# Varying a minibinder against a phage hydrolase

An arginine on a target helix stands out at this site: it hydrogen-bonds to the backbone at the binder's tail while also lying against the binder's first helix. The target is a hydrolase from Caudoviricetes, and the binder is a helical miniprotein of 80 residues. All structures and binding effects here are computed, and none is measured.

Target sequence: MSRRYYLAGPMSGHPGHNYPAFAEAADRLRNRGLIVVSPHELHGGDTSQPWTYYLRRDLRALLDCDWLVMLTGWESSTGATLEHRVATQLGMPCIEYADLLATLRGDNREPALRALLDARARVKAVRR

Starting binder: MTKEEELAILASILSMGKALFPLADYIIAESDDPEHVRQIRKSKRKYRKFLEKHKKTGLSEKQQATLRKLLKTFVRLITA

Backbone model:
């Protein structure tokens, strides 16, 4: 099964705020052969629905993915922070976008990603 | 894991519940499917009761695994 990567980042309803960041990340990861699911593409520019419609759609897409990729600024986003908490509590590996890109330059992508995430999660759990 | 660390993890999970419960209530109110509504209510009750039971005592590793299963079921139902 090919691995699916969900992008989480600041959730702006405005196309000019975060859509370029999501689009750039998706393009770069797809150019490296990854299957990417991005919420900005799921919504198709539609802003007419209640917030619960978009949250429900985004969470459903997240459940069908294998990795959560955290874009720059995700910590200040209520939506991205929620997605990160759900993914973490479901046992889904979470990685920052910059770290994922760094790993993709090397060989052995999947084992290196898993090892990095396990080490970081263990340190944070012990220290917190 | 220390007791303090277990309580911090539980507090994070309880904070997550504040976002998911209103979503579940909204979906219940909009649904035409009584069986789906029953499933969501049952799963919400199980998840909430588990969180409340342990919110002041923390979670062992086995209890965290149980919570993950409850959370997965709940999220699947509210996103179906």
């Amino acid at each position: 099964m090919s691995r699916r990567y969900y992008l989480a980042g600041p959730m702006s309803g405005h196309p000019g705020h975060n859509y370029p960041a999501f689009a750039e990340a998706a393009d770069r990861l797809r150019n490296r052969g990854l299957i990417v699911v991005s919420p900005h593409e799921l919504h198709g520019g539609d802003t007419s629905q209640p917030w619960t419609y978009y949250l429900r759609r985004d969470l459903r897409a997240l459940l069908d993915c294998d990795w959560l990729v955290m874009l720059t600024g995700w910590e200040s986003s209520t939506g991205a922070t929620l997605e990160h908490r759900v993914a973490t509590q479901l046992g889904m590996p979470c990685i920052e976008y910059a770290d994922l890109l760094a790993t993709l330059r090397g060989d052995n992508r999947e084992p290196a990603l898993r090892a990095l995430l396990d080490a970081r999660a263990r340190v944070k759990a012990v220290r917190r | 894991m220390t007791k303090e660390e277990e309580l911090a993890i539980l507090a994070s999970i309880l904070s997550m519940g504040k976002a998911l419960f209103p979503l579940a209530d909204y979906i219940i109110a909009e649904s035409d499917d009584p069986e789906h509504v029953r499933q969501i209510r049952k799963s919400k009750r199980k998840y909430r009761k588990f969180l409340e039971k342990h919110k002041k005592t923390g979670l062992s590793e086995k209890q965290q695994a149980t919570l993950r299963k409850l959370l997965k079921t709940f999220v699947r139902l509210i996103t179906a």

That arginine is target Arg56, and it meets binder Ile27, Ile78, Thr79 and Ala80. The binder's first helix also runs past target Thr52, Leu55, Leu82, Arg85, Val86 and Gln89, while its third helix covers Leu59, Arg60, Leu63, Gln89 and Leu90. Each step makes one mutation in the template, meaning the best binder so far, and is judged against it.

## Step 1: arginine 68 to valine

Binder Arg68, in the third helix, rests against target Gln89 and Leu90. In this model, valine appears to leave the binder worse at binding, so the template stands. The variant cannot be placed reliably, but valine may be too short to cover these residues.

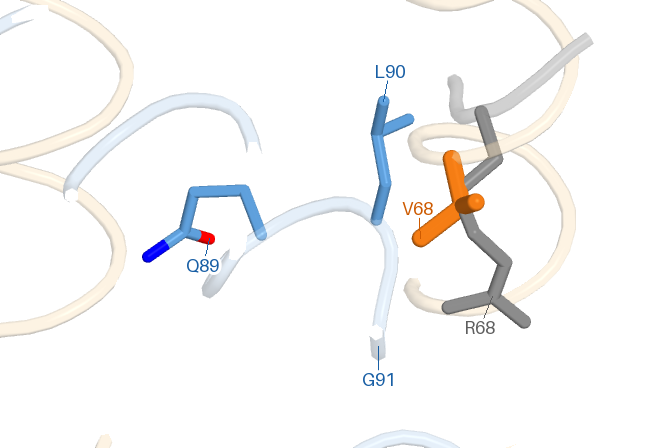
Arginine 68 to valine, with the old side chain gray, the new one orange, and target Gln89, Leu90 and Gly91 blue. Dashes in these pictures mark polar contacts in a single prediction; the discussion ignores those that don't recur across predictions.

## Step 2: isoleucine 78 to glutamine

Binder Ile78, near the end of the third helix, makes a backbone hydrogen bond to target Arg56. Glutamine's predicted effect is to reduce binding, and it is set aside. No dependable arrangement emerges. Since glutamine offers the same backbone, the loss may reflect isoleucine's role in holding the helix end in place.

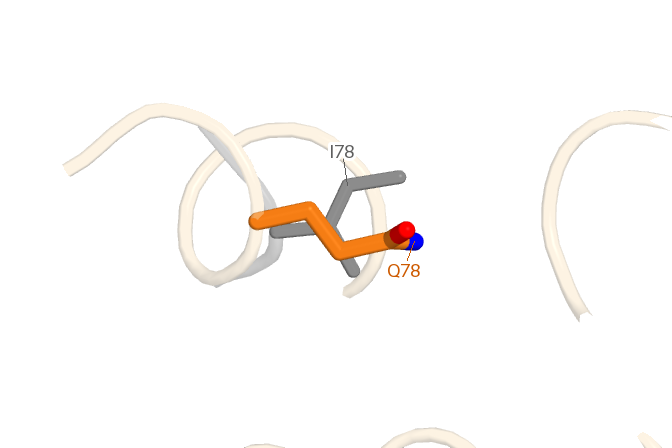
Isoleucine 78 to glutamine, with no target residue near enough to draw.

## Step 3: threonine 79 to isoleucine

Next door, binder Thr79 nestles among target Arg56, Leu59 and Arg60. With isoleucine, modelled binding is worse, so threonine stays. The new contacts are uncertain, though a larger, wholly nonpolar side chain may fit poorly between the arginines.

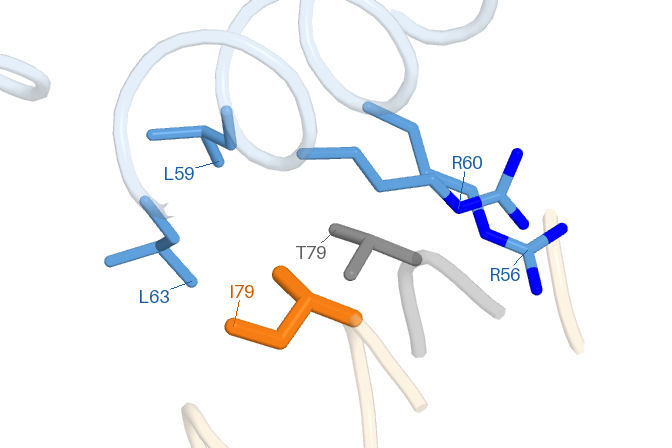
Threonine 79 to isoleucine, with target Arg56, Leu59, Arg60 and Leu63.

## Step 4: serine 15 to isoleucine

Binder Ser15, in the first helix, hydrogen-bonds to target Arg85. As a result of the mutation, predicted affinity increases, and Ile15 enters the template. It makes no consistent target contact, so contacts do not explain the gain. Isoleucine may support the helix better than serine.

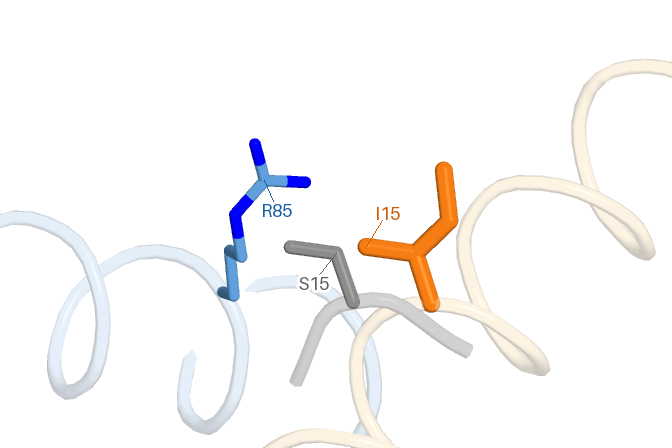
Serine 15 to isoleucine, beside target Arg85.

## Step 5: isoleucine 78 to lysine

This mutation puts a positive charge where binder Ile78 makes its backbone bond to target Arg56. The variant's computed affinity is far lower than the template's, and it is dropped. Its placement is unreliable. Lost hydrophobic packing, perhaps compounded by repulsion from Arg56, could be responsible.

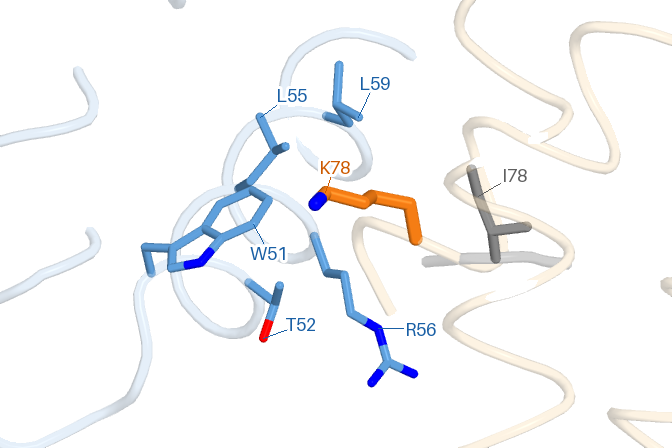
Isoleucine 78 to lysine, laid onto the earlier design's pose, with target Trp51, Thr52, Leu55, Arg56 and Leu59.

## Step 6: alanine 19 to glutamate

Binder Ala19, in the first helix, just grazes target Leu82. Predicted binding with glutamate is on par with that of the template, which keeps alanine.

Glu19 lies against Leu82 and forms a salt bridge with target Arg85. Binder Ser12 gains a hydrogen bond to target Gln89, and binder Ile15 meets Arg85. However, binder Ile13 leaves Gln89, and binder Met16 leaves target Arg85 and Val86. The gains and losses plausibly cancel, so judge a new salt bridge together with what it displaces.

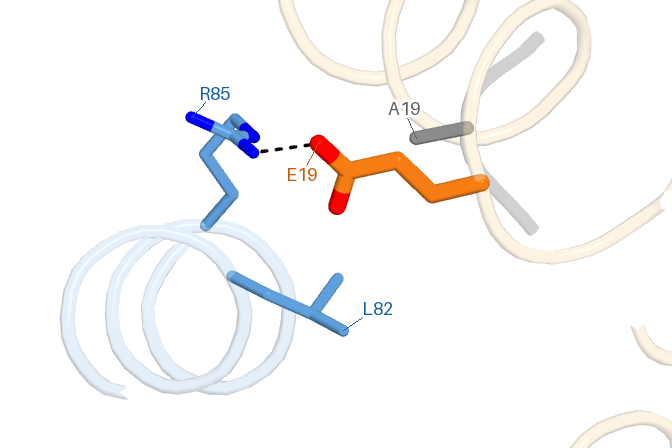
Alanine 19 to glutamate, with target Leu82 and Arg85.

## Step 7: lysine 56 to aspartate

Binder Lys56 sits in the second helix and has no lasting contact with the target. In the model, aspartate appears to weaken binding, so lysine remains. There is no trustworthy complex to explain this, though aspartate is a poor helix former and may unsettle the binder's fold.

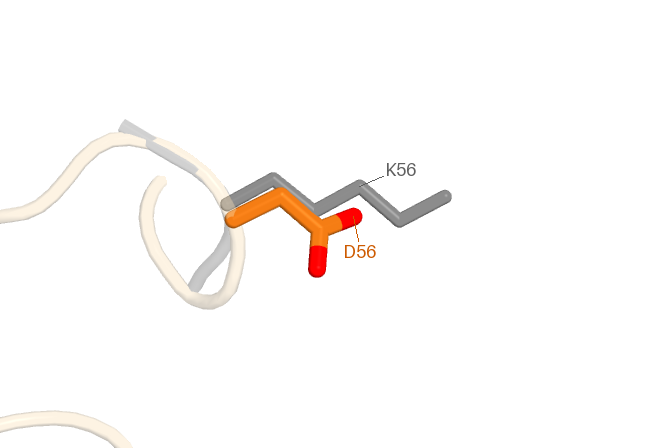
Lysine 56 to aspartate, laid onto the earlier design's pose, with no target residue in drawing range.

## Step 8: isoleucine 78 to tryptophan

A large aromatic residue replaces binder Ile78, the backbone partner of target Arg56. What this does to expected binding is reduce it sharply, and the template is unchanged. The variant finds no convincing position on the target. Hydrophobic character alone seems insufficient here, and shape probably matters too.

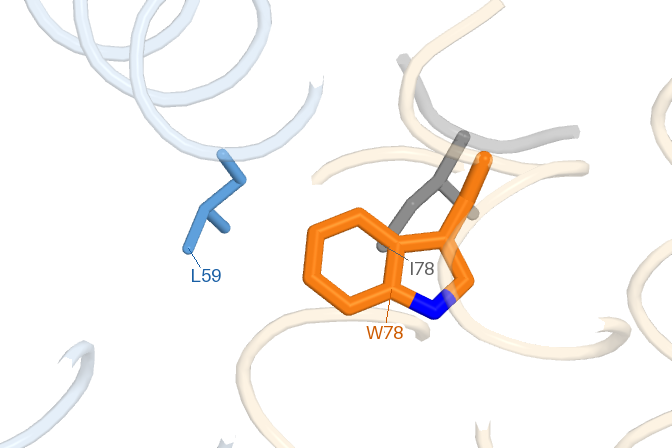
Isoleucine 78 to tryptophan, near target Leu59.

## Step 9: leucine 67 to serine

Binder Leu67, in the third helix, makes no persistent target contact. Under this mutation, predicted binding is far better, and Ser67 joins Ile15 in the template. Serine does not engage the target either, but binder Ile15 now rests on target Arg85. That hardly explains so large a gain; a smaller residue may let the binder's helices settle differently.

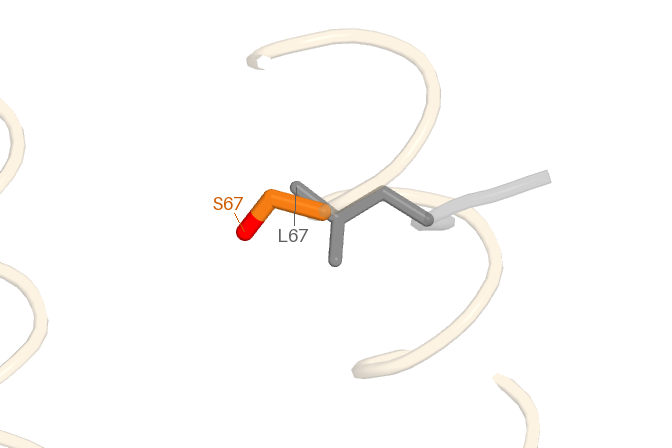
Leucine 67 to serine, with no target residue close enough to show.

## Step 10: isoleucine 78 to valine

Valine trims one carbon from binder Ile78, which still bonds through its backbone to target Arg56. As a result, computed affinity decreases steeply, and isoleucine is retained. The backbone bond survives, so contacts do not account for the drop. Taken with glutamine, lysine and tryptophan, this suggests that the position needs isoleucine's particular size and nonpolar shape.

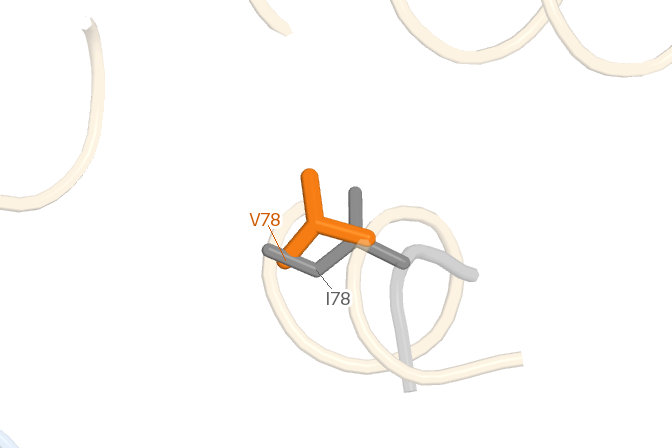
Isoleucine 78 to valine, with no target residue near enough to appear.

## Step 11: serine 12 to tyrosine

In the current template, Ser12 of the first helix hydrogen-bonds to target Arg85. The tyrosine variant has much lower predicted affinity and is not kept. Tyr12 leans on target Arg85 and Gln89 without that bond, and binder Met16 loses touch with Gln89. The ring probably crowds this patch.

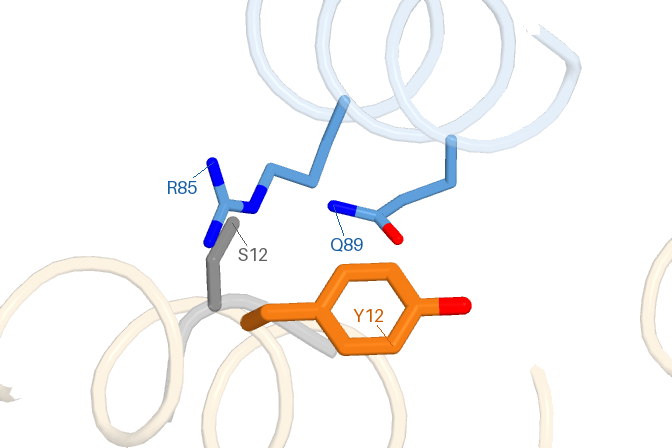
Serine 12 to tyrosine, with target Arg85 and Gln89.

## Step 12: tyrosine 26 to aspartate

Binder Tyr26, late in the first helix, lies against target Thr52. Modelled binding after the mutation is about level with the template's, so tyrosine stays. Asp26 still meets Thr52, while binder Arg76 comes near the like-charged target Arg60. The Thr52 contact apparently does not require a ring.

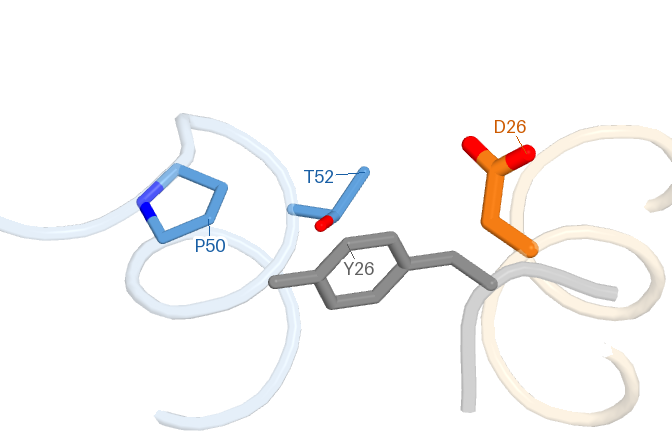
Tyrosine 26 to aspartate, with target Pro50 and Thr52.

## Step 13: glutamate 5 to tyrosine

Binder Glu5, early in the first helix, only brushes target Arg127 and Arg128. In this model, tyrosine appears to leave the binder far worse at binding, and it is discarded. Tyr5 holds no steady contact with the target. Glutamate may supply an attraction to the arginines, which can act without close packing.

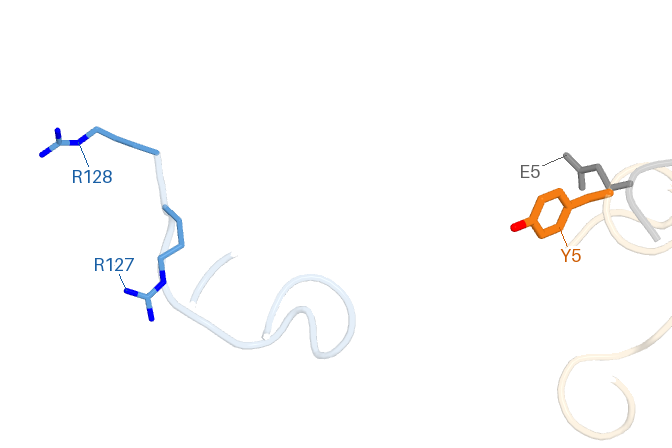
Glutamate 5 to tyrosine, with target Arg127 and Arg128.

## Step 14: tyrosine 26 to lysine

A positive residue now replaces binder Tyr26 against target Thr52. It does essentially nothing to predicted binding, and the template stands. Lys26 keeps the Thr52 contact. With aromatic, acidic and basic side chains faring alike, this looks like a tolerant edge of the interface.

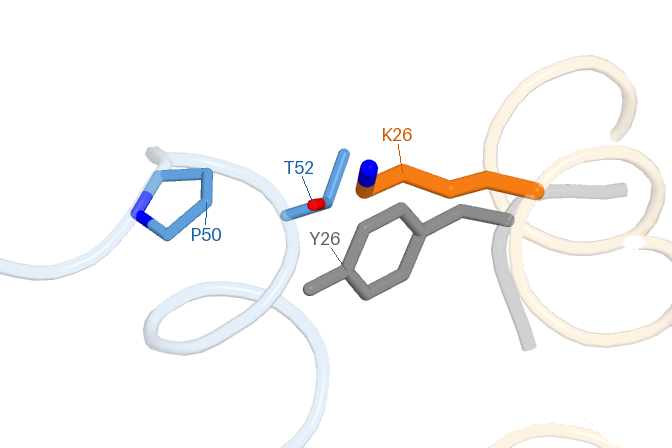
Tyrosine 26 to lysine, with target Pro50 and Thr52.

## Step 15: isoleucine 13 to alanine

Binder Ile13, in the first helix, presses on target Gln89. With alanine, computed binding is better, and Ala13 is carried forward. It scarcely reaches Gln89, but binder Ile9 gains a backbone hydrogen bond to that residue. Removing bulk may make room for this bond.

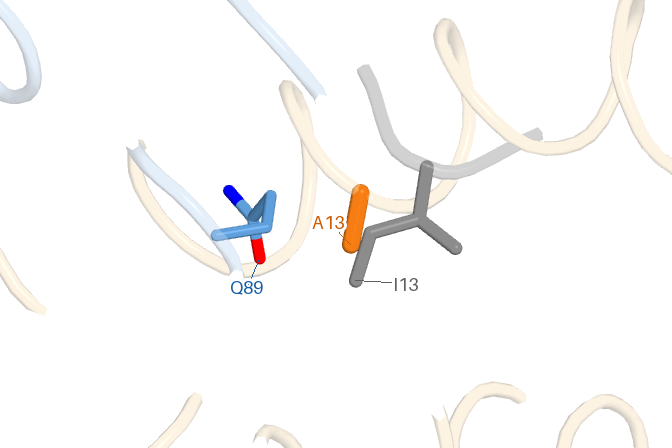
Isoleucine 13 to alanine, beside target Gln89.

## Step 16: alanine 13 to methionine

A long, flexible side chain goes where binder Ala13 skims target Gln89. As a result, expected affinity decreases greatly, so alanine remains. Binder Met13 and Arg68 both settle against Gln89, but its backbone bond with binder Ile9 disappears. That bond is missing with isoleucine too, suggesting that it is worth more than extra packing here.

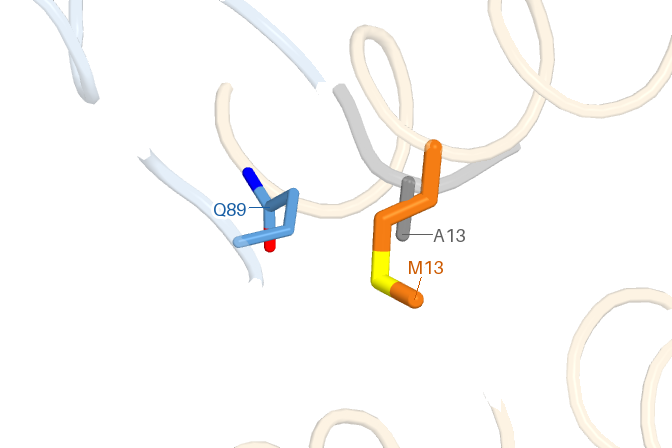
Alanine 13 to methionine, beside target Gln89.

## Step 17: methionine 16 to glutamate

Binder Met16, midway along the first helix, spans target Arg85, Val86 and Gln89. The glutamate variant's predicted affinity is far lower than the template's, and methionine is kept.

Glu16 finds no stable target contact, and the binder shifts. Binder Leu7 meets target Trp51 and binder Leu14 meets target Leu82. Meanwhile, binder Ile9 loses its bond to Gln89, and binder Ser12 and Ile15 part from Arg85. Burying a charge beside Val86 probably costs more than the neighbouring arginine can repay.

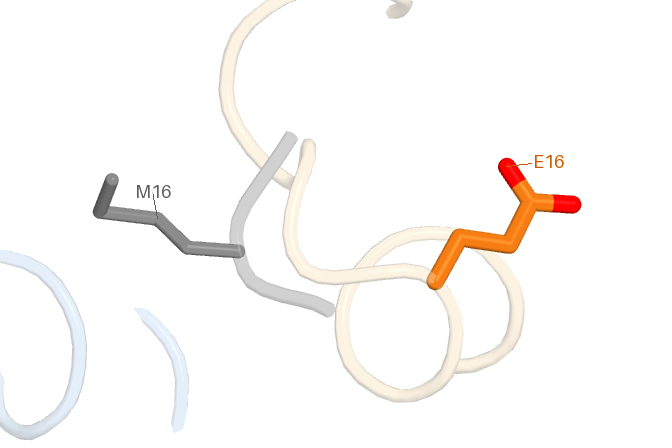
Methionine 16 to glutamate, with the old binder laid onto the new pose and no target residue near enough to draw.

## The resulting design

The best design combines serine 15 to isoleucine, leucine 67 to serine and isoleucine 13 to alanine. It is predicted to bind far better than the starting binder, and its interface is modelled with confidence.

Final binder: MTKEEELAILASALIMGKALFPLADYIIAESDDPEHVRQIRKSKRKYRKFLEKHKKTGLSEKQQATSRKLLKTFVRLITA

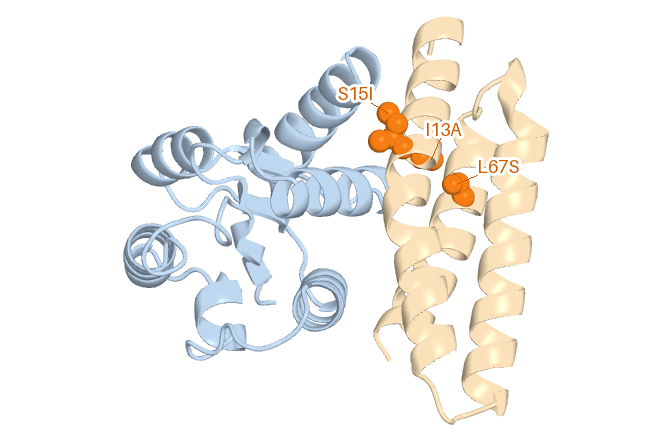
The final complex, with the target pale blue, the binder pale orange and the side chains that differ from the start as orange spheres.

## What this target wants from a binder

Around target Arg85, Val86 and Gln89, the predictions favor a nonpolar methionine at binder position 16 with small neighbours. Ser12 bonds to Arg85, and Ala13 seems to leave room for the backbone bond between Ile9 and Gln89. They also favor isoleucine over serine at binder position 15, glutamate over tyrosine at 5, near the target's basic tail, and serine over leucine at 67, outside the contact surface.

Around target Arg56, they favor binder Ile78 and Thr79, and beside target Leu90, the long side chain of binder Arg68. Binder Leu23, Ile27, Leu71 and Val75 supply further nonpolar contacts, though no step tests them. Position 26 accepts either charge, and position 19 accepts glutamate without a net gain.

The predictions argue against bulk at binder positions 12 and 13, a negative charge at 16 or 56, valine at 68 and isoleucine at 79. At position 78, they disfavor every replacement tried, even one as modest as valine.